# Designing a nanobody against ZapA

The target is cell division protein ZapA from Cyclobacteriaceae: MDVFEILAELERREEQIEIKLKKILEANLNPFPGERIQKAKLLLKLIYEFKKHIQADEFIQAGMKLRDLEIEGLMILVEKSPSLK

The starting nanobody, numbered sequentially along its chain, is: EVQLLESGGGEVQPGGSLRLSCAASGFTFSSSEMSWYRQAPGKQREWVSVINAFGVTLYAESVKGRFTISRDNAKNTLYLQMSSLRAEDTAVYYCAKKEGKKVLNPGQYWGQGTLVTVKP

Predicted structure:
């Protein structure tokens, strides 16, 4: 997966996270889902950091943000032949 | 029509503080990603900070710990609280609104800027 494909996928995932976060906030849940909200905000922050590192040509640091995202549960799958799954 | 008007710039001593404001109109401010940029004399415009609709913030490394971005959606106003100011912070500061949700290199709407001068 090249850098542009990774960026496109992360921006797709960013939009999904924002939609879900908006729904959670609008649902006015009880008890308040603070951990889910903070996790969503952390993921958005990591995506922003990745994008800023790419813009600055800091590719090692951008790669570390992808690993941070993976640790937090947001996986960008490396393209493999579907027959291997 | 998107309009952005920065204010609060001025002259300050090193170690001082200033609060910049950006009055926004012509769009739904509460759902918009907003940023601060700055341009020092003879340099390219550089990103300073961003805040999204959900309060997620990010800062350039050079200002982290000294600057705080915030927003007041009831007043359609973006803020930048600057503290521990240094001579290298001297620049024209710009408020910016992202134009749409593009994958790469989205366009931006800019204000006219407000000058911050930190005396040497």
């Amino acid at each position: 997966m090249d850098v542009f494909e990774i960026l496109a996928e992360l921006e797709r995932r960013e939009e999904q996270i924002e939609i879900k976060l908006k729904k959670i906030l609008e649902a006015n849940l009880n008890p308040f889902p603070g951990e889910r909200i903070q996790k969503a905000k952390l993921l958005l922050k990591l995506i922003y950091e990745f994008k800023k590192h790419i813009q600055a040509d800091e590719f090692i640091q951008a790669g570390m943000k992808l690993r941070d995202l993976e640790i937090e549960g947001l996986m960008i799958l490396v393209e493999k032949s579907p027959s291997l799954k | 029509e998107v309009q952005l008007l920065e204010s609060g710039g001025g002259e300050v001593q090193p170690g001082g503080s200033l609060r910049l404001s950006c009055a926004a109109s012509g769009f739904t401010f509460s759902s918009s990603e907003m940023s601060w940029y700055r341009q020092a004399p003879g340099k390219q415009r550089e990103w300073v900070s961003v805040i999204n609709a959900f309060g997620v913030t990010l800062y350039a490394e050079s200002v982290k710990g000294r600057f705080t971005i915030s927003r007041d959606n009831a007043k359609n106003t973006l803020y930048l609280q600057m503290s521990s100011l240094r001579a290298e912070d001297t620049a024209v500061y710009y408020c910016a609104k992202k134009e749409g949700k593009k994958v790469l290199n989205p366009g931006q709407y800019w204000g006219q800027g407000t000058l911050v001068t930190v005396k040497p």

Every structure and every effect described here comes from a computer prediction of the complex, not from measurement.

## The CDR loops and the target's glutamates

The first candidate changes the binder's S to D at position 31 in CDR1, L to V at position 58 in CDR2, and K to R at position 101 in CDR3. Predicted affinity is much higher, and this design becomes the parent for further mutation.

Where K101 pairs only with the target's E18, R101 forms salt bridges with E14 and E18, lies against E15 and makes a backbone hydrogen bond to target K51. Arginine's broad guanidinium group plausibly suits this acidic cluster, although the three mutations share the credit. V58 keeps leucine's contacts with target Y48 and E49, while D31 only grazes target K22.

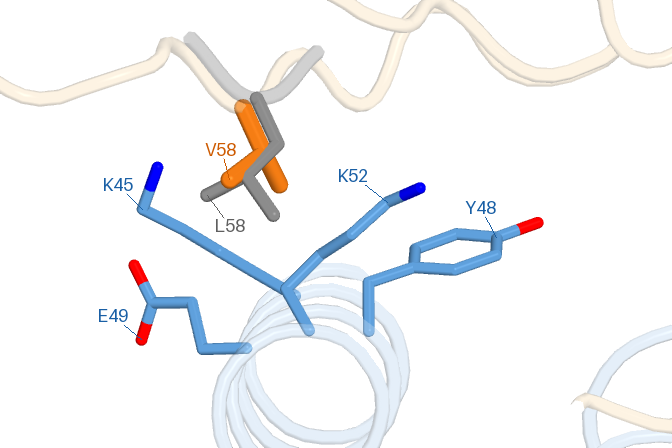
L to V at position 58 beside target K45, Y48, E49 and K52, with the old side chain gray, the new one orange and target residues blue. The close-ups each come from a single predicted structure, whose polar contacts are dashed; the text goes by what most predictions agree on, which may be fewer bonds.

The next candidate combines N to D at position 52 in CDR2 with K to R at position 98 and R to N at position 101 in CDR3. Computed binding goes down sharply, so the parent stays. The variant cannot be placed reliably on the target. In the parent, N52 and K98 contribute little contact, which makes the loss of R101's salt bridges the likeliest cause.

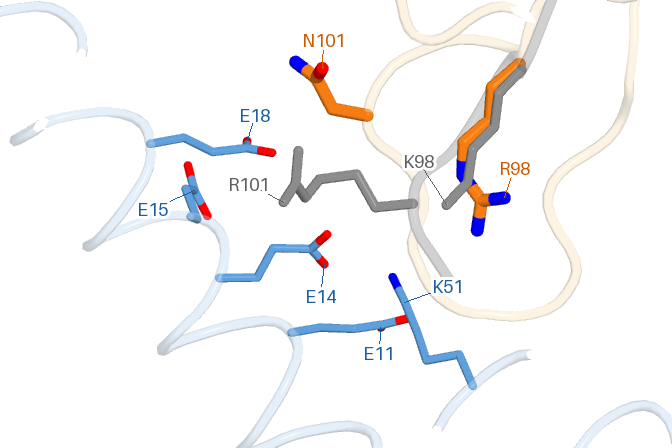
R to N at position 101 and K to R at position 98, overlaid on the parent's pose near target E11, E14, E15, E18 and K51.

Changing E to K at position 33 in CDR1, with V to T at position 103 and Q to A at position 108 in CDR3, leaves predicted affinity about the same. The parent is retained.

K33 gains a salt bridge to target E14 and rests on Y48, but approaches the target's positive K51. T103 keeps valine's contacts with target K51 and Q55, reaches L7, and hydrogen bonds to E11 and Q55. Position 108 has no lasting contact either way. Added contacts evidently do not guarantee a gain.

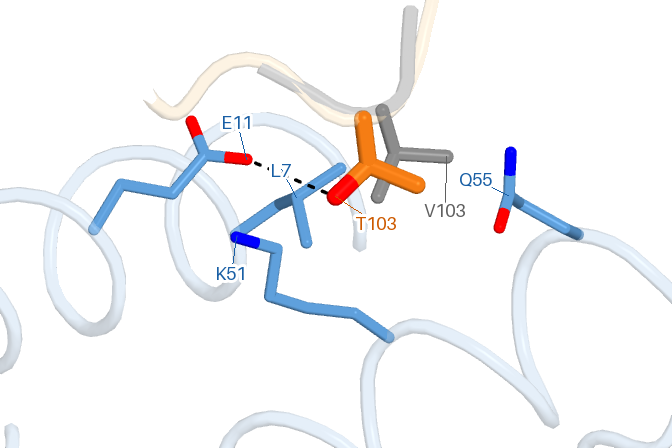
V to T at position 103 among target L7, E11, K51 and Q55.

Another candidate repeats E to K at position 33 and V to T at position 103, now with G to S at position 107 in CDR3. It is predicted to bind more tightly, and all three mutations pass into the new parent.

K33 and T103 make the same contacts as in the previous candidate, and neither glycine nor serine at 107 holds on to the target. Serine may restrict the loop's flexibility, but the contacts do not explain the difference.

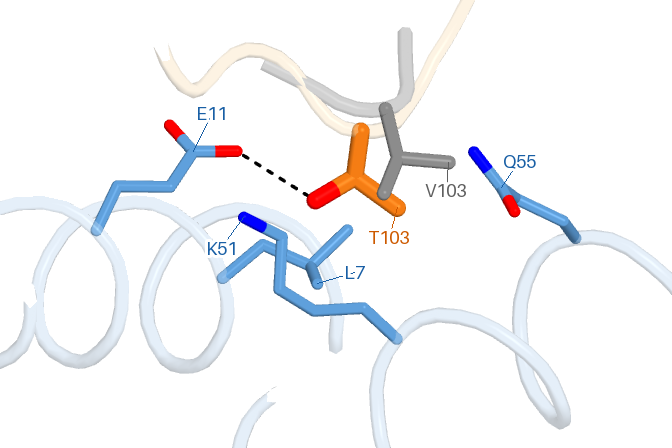
V to T at position 103, with target L7, E11, K51 and Q55 alongside.

## The surface around target Y48 and K51

With K to F at position 33, V to L at position 56 in CDR2, and K to E at position 98, predicted affinity is far lower, and the parent stands. No dependable binding arrangement emerges. Phenylalanine cannot replace K33's salt bridge to target E14, and leucine may crowd the space V56 fills among target K41, L44, K45 and Y48. Any benefit from removing K98's positive charge near target K51 is apparently outweighed.

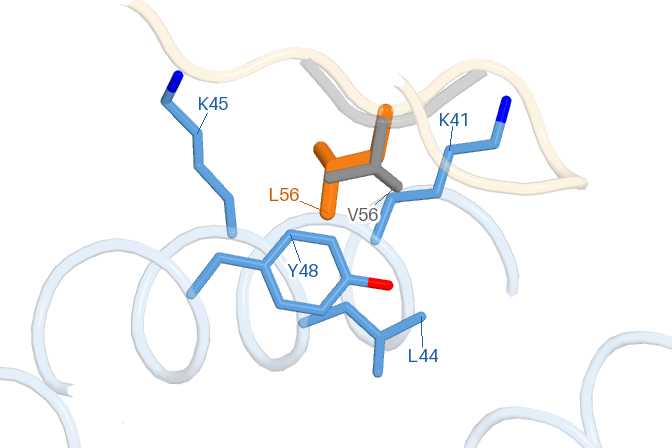
V to L at position 56, overlaid on the parent's pose beside target K41, L44, K45 and Y48.

## CDR3 and the acidic helix

A candidate restores three starting residues through R to K at position 101, T to V at position 103 and S to G at position 107. Computed binding drops steeply, and none is kept. K101 finds no stable partner, while V103 touches target E11 without threonine's hydrogen bonds. Lysine preserves the positive charge, so charge alone seems insufficient to seat this loop.

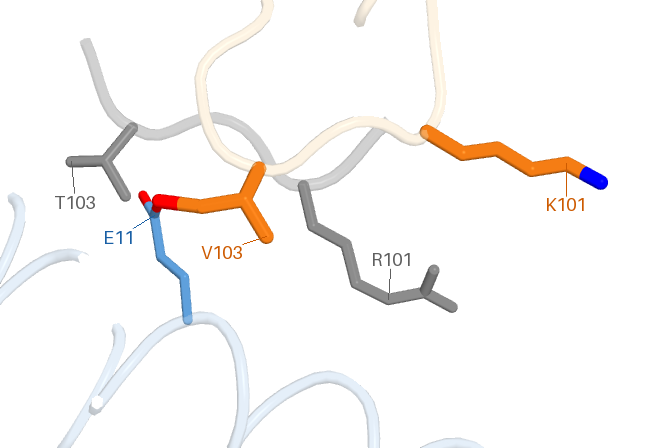
T to V at position 103 and R to K at position 101 near target E11, with the parent overlaid on the new pose.

The combination of D to S at position 31, V to A at position 58 and R to Q at position 101 is predicted to bind much more weakly than the parent. Glutamine preserves several of arginine's contacts but trades the salt bridge with target E18 for a hydrogen bond. Alanine reaches target Y48 and no longer K45 or E49. Lost charge and lost packing may both matter, even though binder K33 now pairs with target E18 and binder V50 meets Y48.

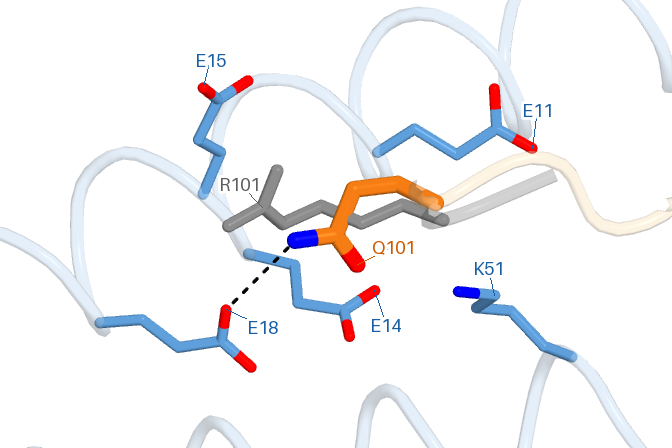
R to Q at position 101 beside target E11, E14, E15, E18 and K51.

Next come R to K at position 101, T to L at position 103 and N to S at position 105, all in CDR3. Predicted affinity is much lower, so they are discarded. K101 pairs only with target E15. L103 lies against target A8 and E11, without the hydrogen bonds of T103, suggesting that a larger, nonpolar side chain fits this site poorly. Position 105 stays out of steady contact.

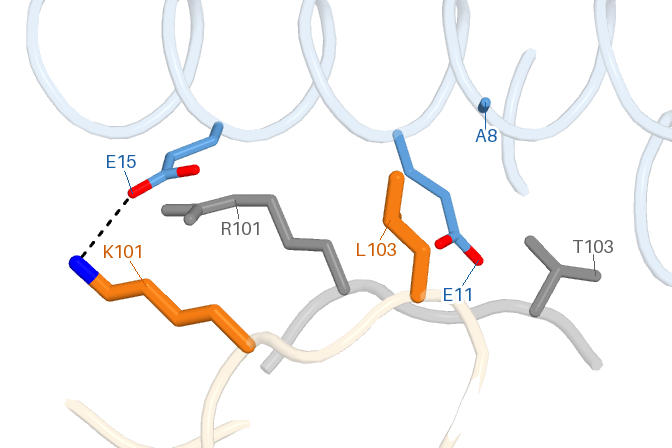
T to L at position 103 and R to K at position 101 near target A8, E11 and E15, with the parent overlaid on the new pose.

When K to E at position 33 accompanies R to K at position 101 and T to V at position 103, computed binding goes down, and the parent remains. E33 loses the salt bridge to target E14, K101 disengages, and V103 meets target E11 and K51 without hydrogen bonding. The disturbance appears to spread to CDR2, where binder N52 and V56 lose their hold on target Y48, although binder V50 gains contact with it.

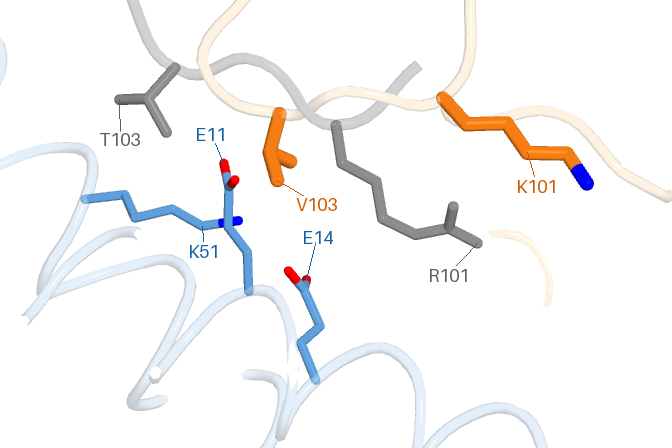
T to V at position 103 and R to K at position 101 near target E11, E14 and K51, with the parent overlaid on the new pose.

On its own, Q to A at position 108 leaves computed binding essentially unchanged and is not adopted. Neither residue engages the target steadily. This neutrality suggests that S107, more than the retention of Q108, distinguishes the two earlier candidates that introduce K33 and T103.

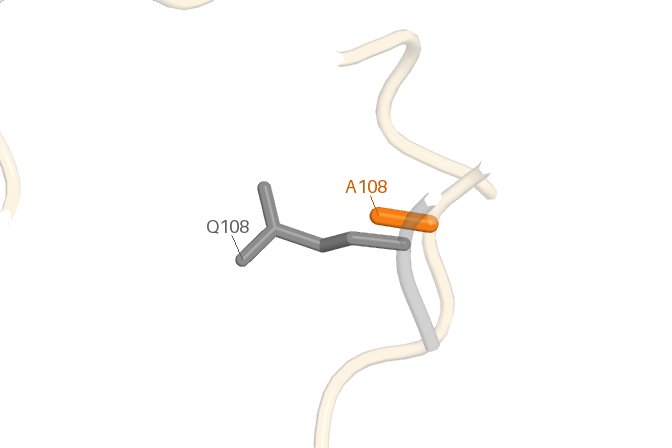
Q to A at position 108, with no target residue near enough to draw.

A candidate carrying D to S at position 31, K to E at position 33 and R to K at position 101 is predicted to bind more weakly and is set aside. E33 hydrogen bonds to target Y48 but cannot pair with E14, and K101 merely brushes target E15. Binder T103, though unchanged, loses its contact with target L7 and its backbone hydrogen bond to E11. Its seating may therefore depend on the surrounding salt bridges.

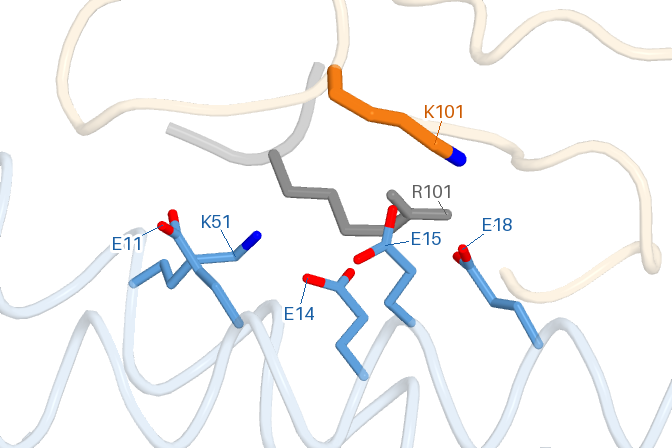
R to K at position 101 among target E11, E14, E15, E18 and K51.

Combining K to E at position 33, V to L at position 58 and R to K at position 101 gives a far lower predicted affinity than the parent's. K101 keeps the salt bridge to target E18 but none of arginine's other contacts. E33 puts a negative charge near target E14, probably a repulsive pairing, and L58 exchanges contact with target K45 for K52. Retaining T103 and S107 does not rescue this combination.

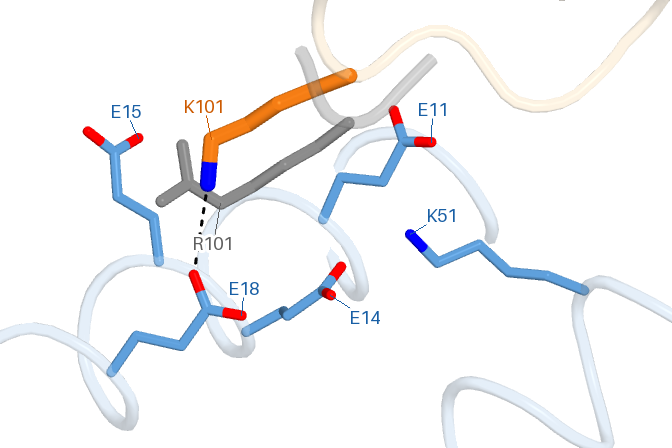
R to K at position 101, shown with target E11, E14, E15, E18 and K51.

The following candidate has T to D at position 57 in CDR2, R to N at position 101 and T to P at position 103. Computed binding falls a long way, leaving the parent in place.

D57 keeps its backbone hydrogen bond to target K45 and adds a salt bridge, while binder K33 and E61 gain bridges to target E18 and K52, respectively. However, the short N101 scarcely reaches target E11 and E15, and proline, lacking both a hydroxyl and a backbone NH, only rests against E11. The CDR3 losses seem to outweigh the new charge pairs.

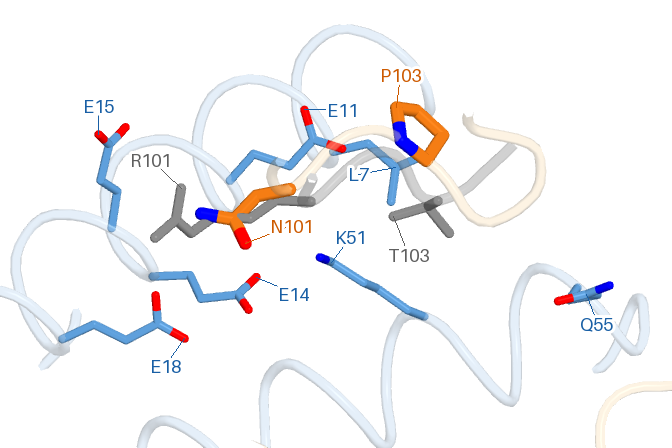
R to N at position 101 and T to P at position 103 beside target L7, E11, E14, E15, E18, K51 and Q55.

With R to K at position 101, T to I at position 103 and Q to A at position 108, the nanobody is predicted to bind far more weakly than its parent. Isoleucine is branched like threonine and still contacts target K51 and Q55, but the hydrogen bonds disappear. K101 only skims target E15 and K51, although binder K102 now meets E11. Since the mutation at 108 is neutral alone, the other two probably account for the decline.

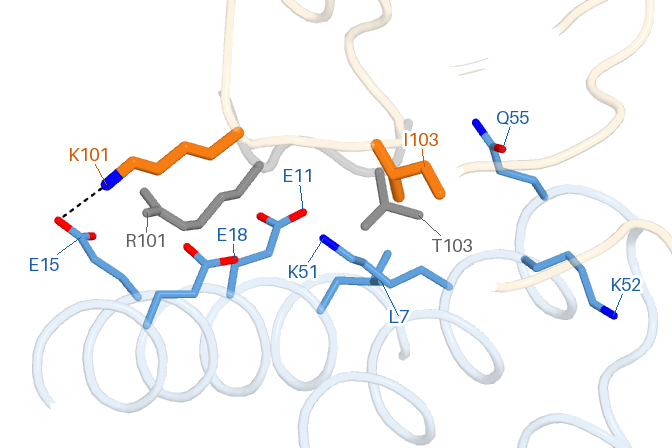
T to I at position 103 and R to K at position 101 near target L7, E11, E15, E18, K51 and Q55.

## CDR2 and the helix bearing target K41, K45 and Y48

Another candidate introduces V to I at position 56, V to D at position 58 and T to I at position 103. Predicted affinity is much lower, and the parent is kept. Without a trustworthy model of this complex, any explanation is tentative. Aspartate would bring negative charge beside target E49, I56 adds bulk to a closely surrounded site, and I103 removes the hydroxyl available to target E11.

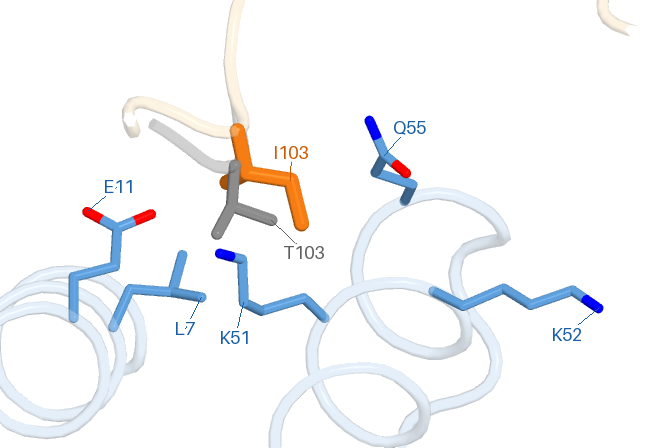
T to I at position 103 with target L7, E11, K51, K52 and Q55.

The single mutation N to D at position 52 raises computed binding, and this candidate becomes the parent. Aspartate lies against target Y48 and hydrogen bonds to it, just as asparagine does. The gains appear nearby: binder K33 adds a salt bridge to target E18, and binder F54 reaches target L44. The new negative charge may help orient K33. This mutation also occurs in the second candidate, showing how accompanying changes can conceal a useful one.

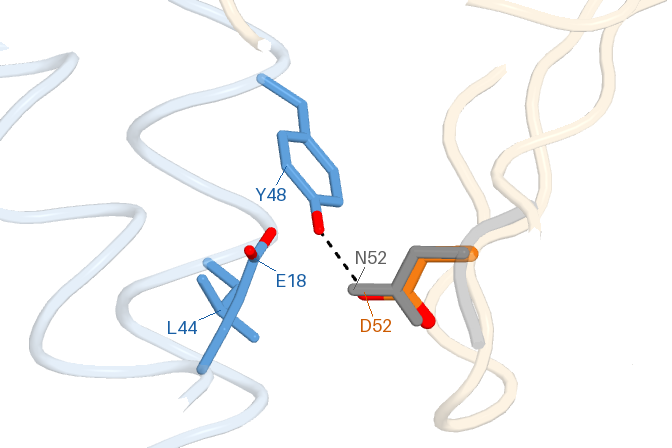
N to D at position 52 near target E18, L44 and Y48.

Changing only V to Q at position 56 makes predicted affinity far lower, so valine stays. Glutamine contacts target K41 and hydrogen bonds to its backbone, but abandons L44, K45 and Y48. Binder F54 and R101 also lose their backbone hydrogen bonds to target K41 and K51, respectively, although R101 gains a salt bridge to E14. A compact hydrophobic residue here seems to support the seating of both CDR2 and CDR3.

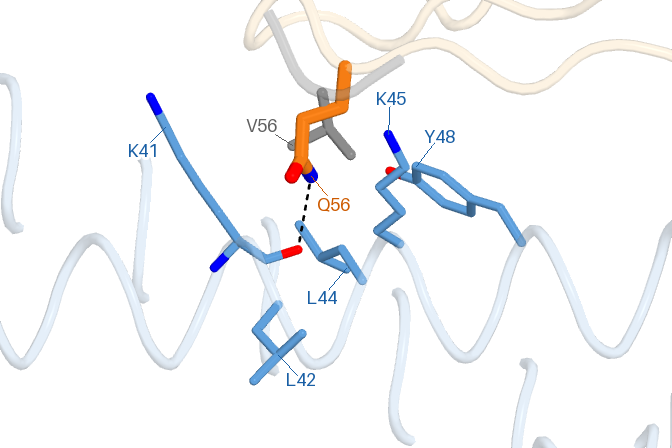
V to Q at position 56 among target K41, L42, L44, K45 and Y48.

## The whole interface

The best design carries D31, K33, D52, V58, R101, T103 and S107. Its interface is modelled with confidence, and it is predicted to bind far more tightly than the starting nanobody.

Its sequence is: EVQLLESGGGEVQPGGSLRLSCAASGFTFSDSKMSWYRQAPGKQREWVSVIDAFGVTVYAESVKGRFTISRDNAKNTLYLQMSSLRAEDTAVYYCAKKEGRKTLNPSQYWGQGTLVTVKP

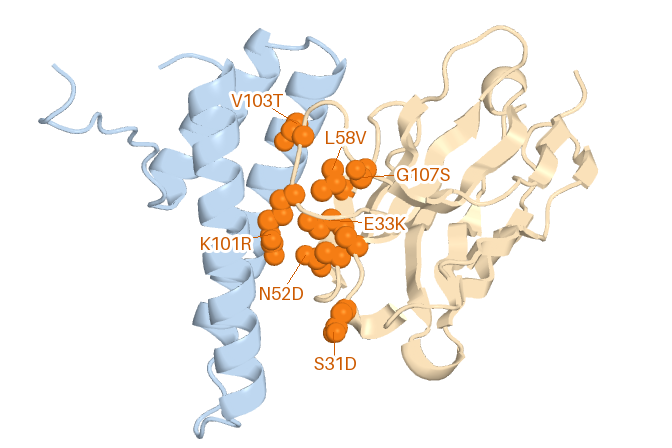
The final complex, with the target pale blue, the binder pale orange and side chains that differ from the start as orange spheres.

The predictions favor positive side chains facing the target's E14, E15 and E18, supplied by arginine at binder position 101 and lysine at 33. Every candidate that replaces R101 fares worse, even with lysine, although none changes it alone. At 103 they favor threonine, which fits against target L7, K51 and Q55 while hydrogen bonding to E11. Serine at 107 may help indirectly.

Around target Y48, the preference is for aspartate at binder position 52 and valine at 56, each supported by a single mutation, and less certainly for valine at 58. Other contacts come from binder residues that are never varied: F54 against target E18, L21, K22, L25 and L44, L104 against target F4 and L7, and framework W47 against target K52. Binder T57 contributes a backbone hydrogen bond to target K45.

The predictions disfavor a long polar residue such as glutamine at 56. They also disfavor combinations that shorten or neutralize residue 101, make 103 nonpolar, or return an acid to 33. Extra salt bridges are not expected to strengthen binding if they come at the cost of CDR2's close packing or CDR3's hydrogen bonds.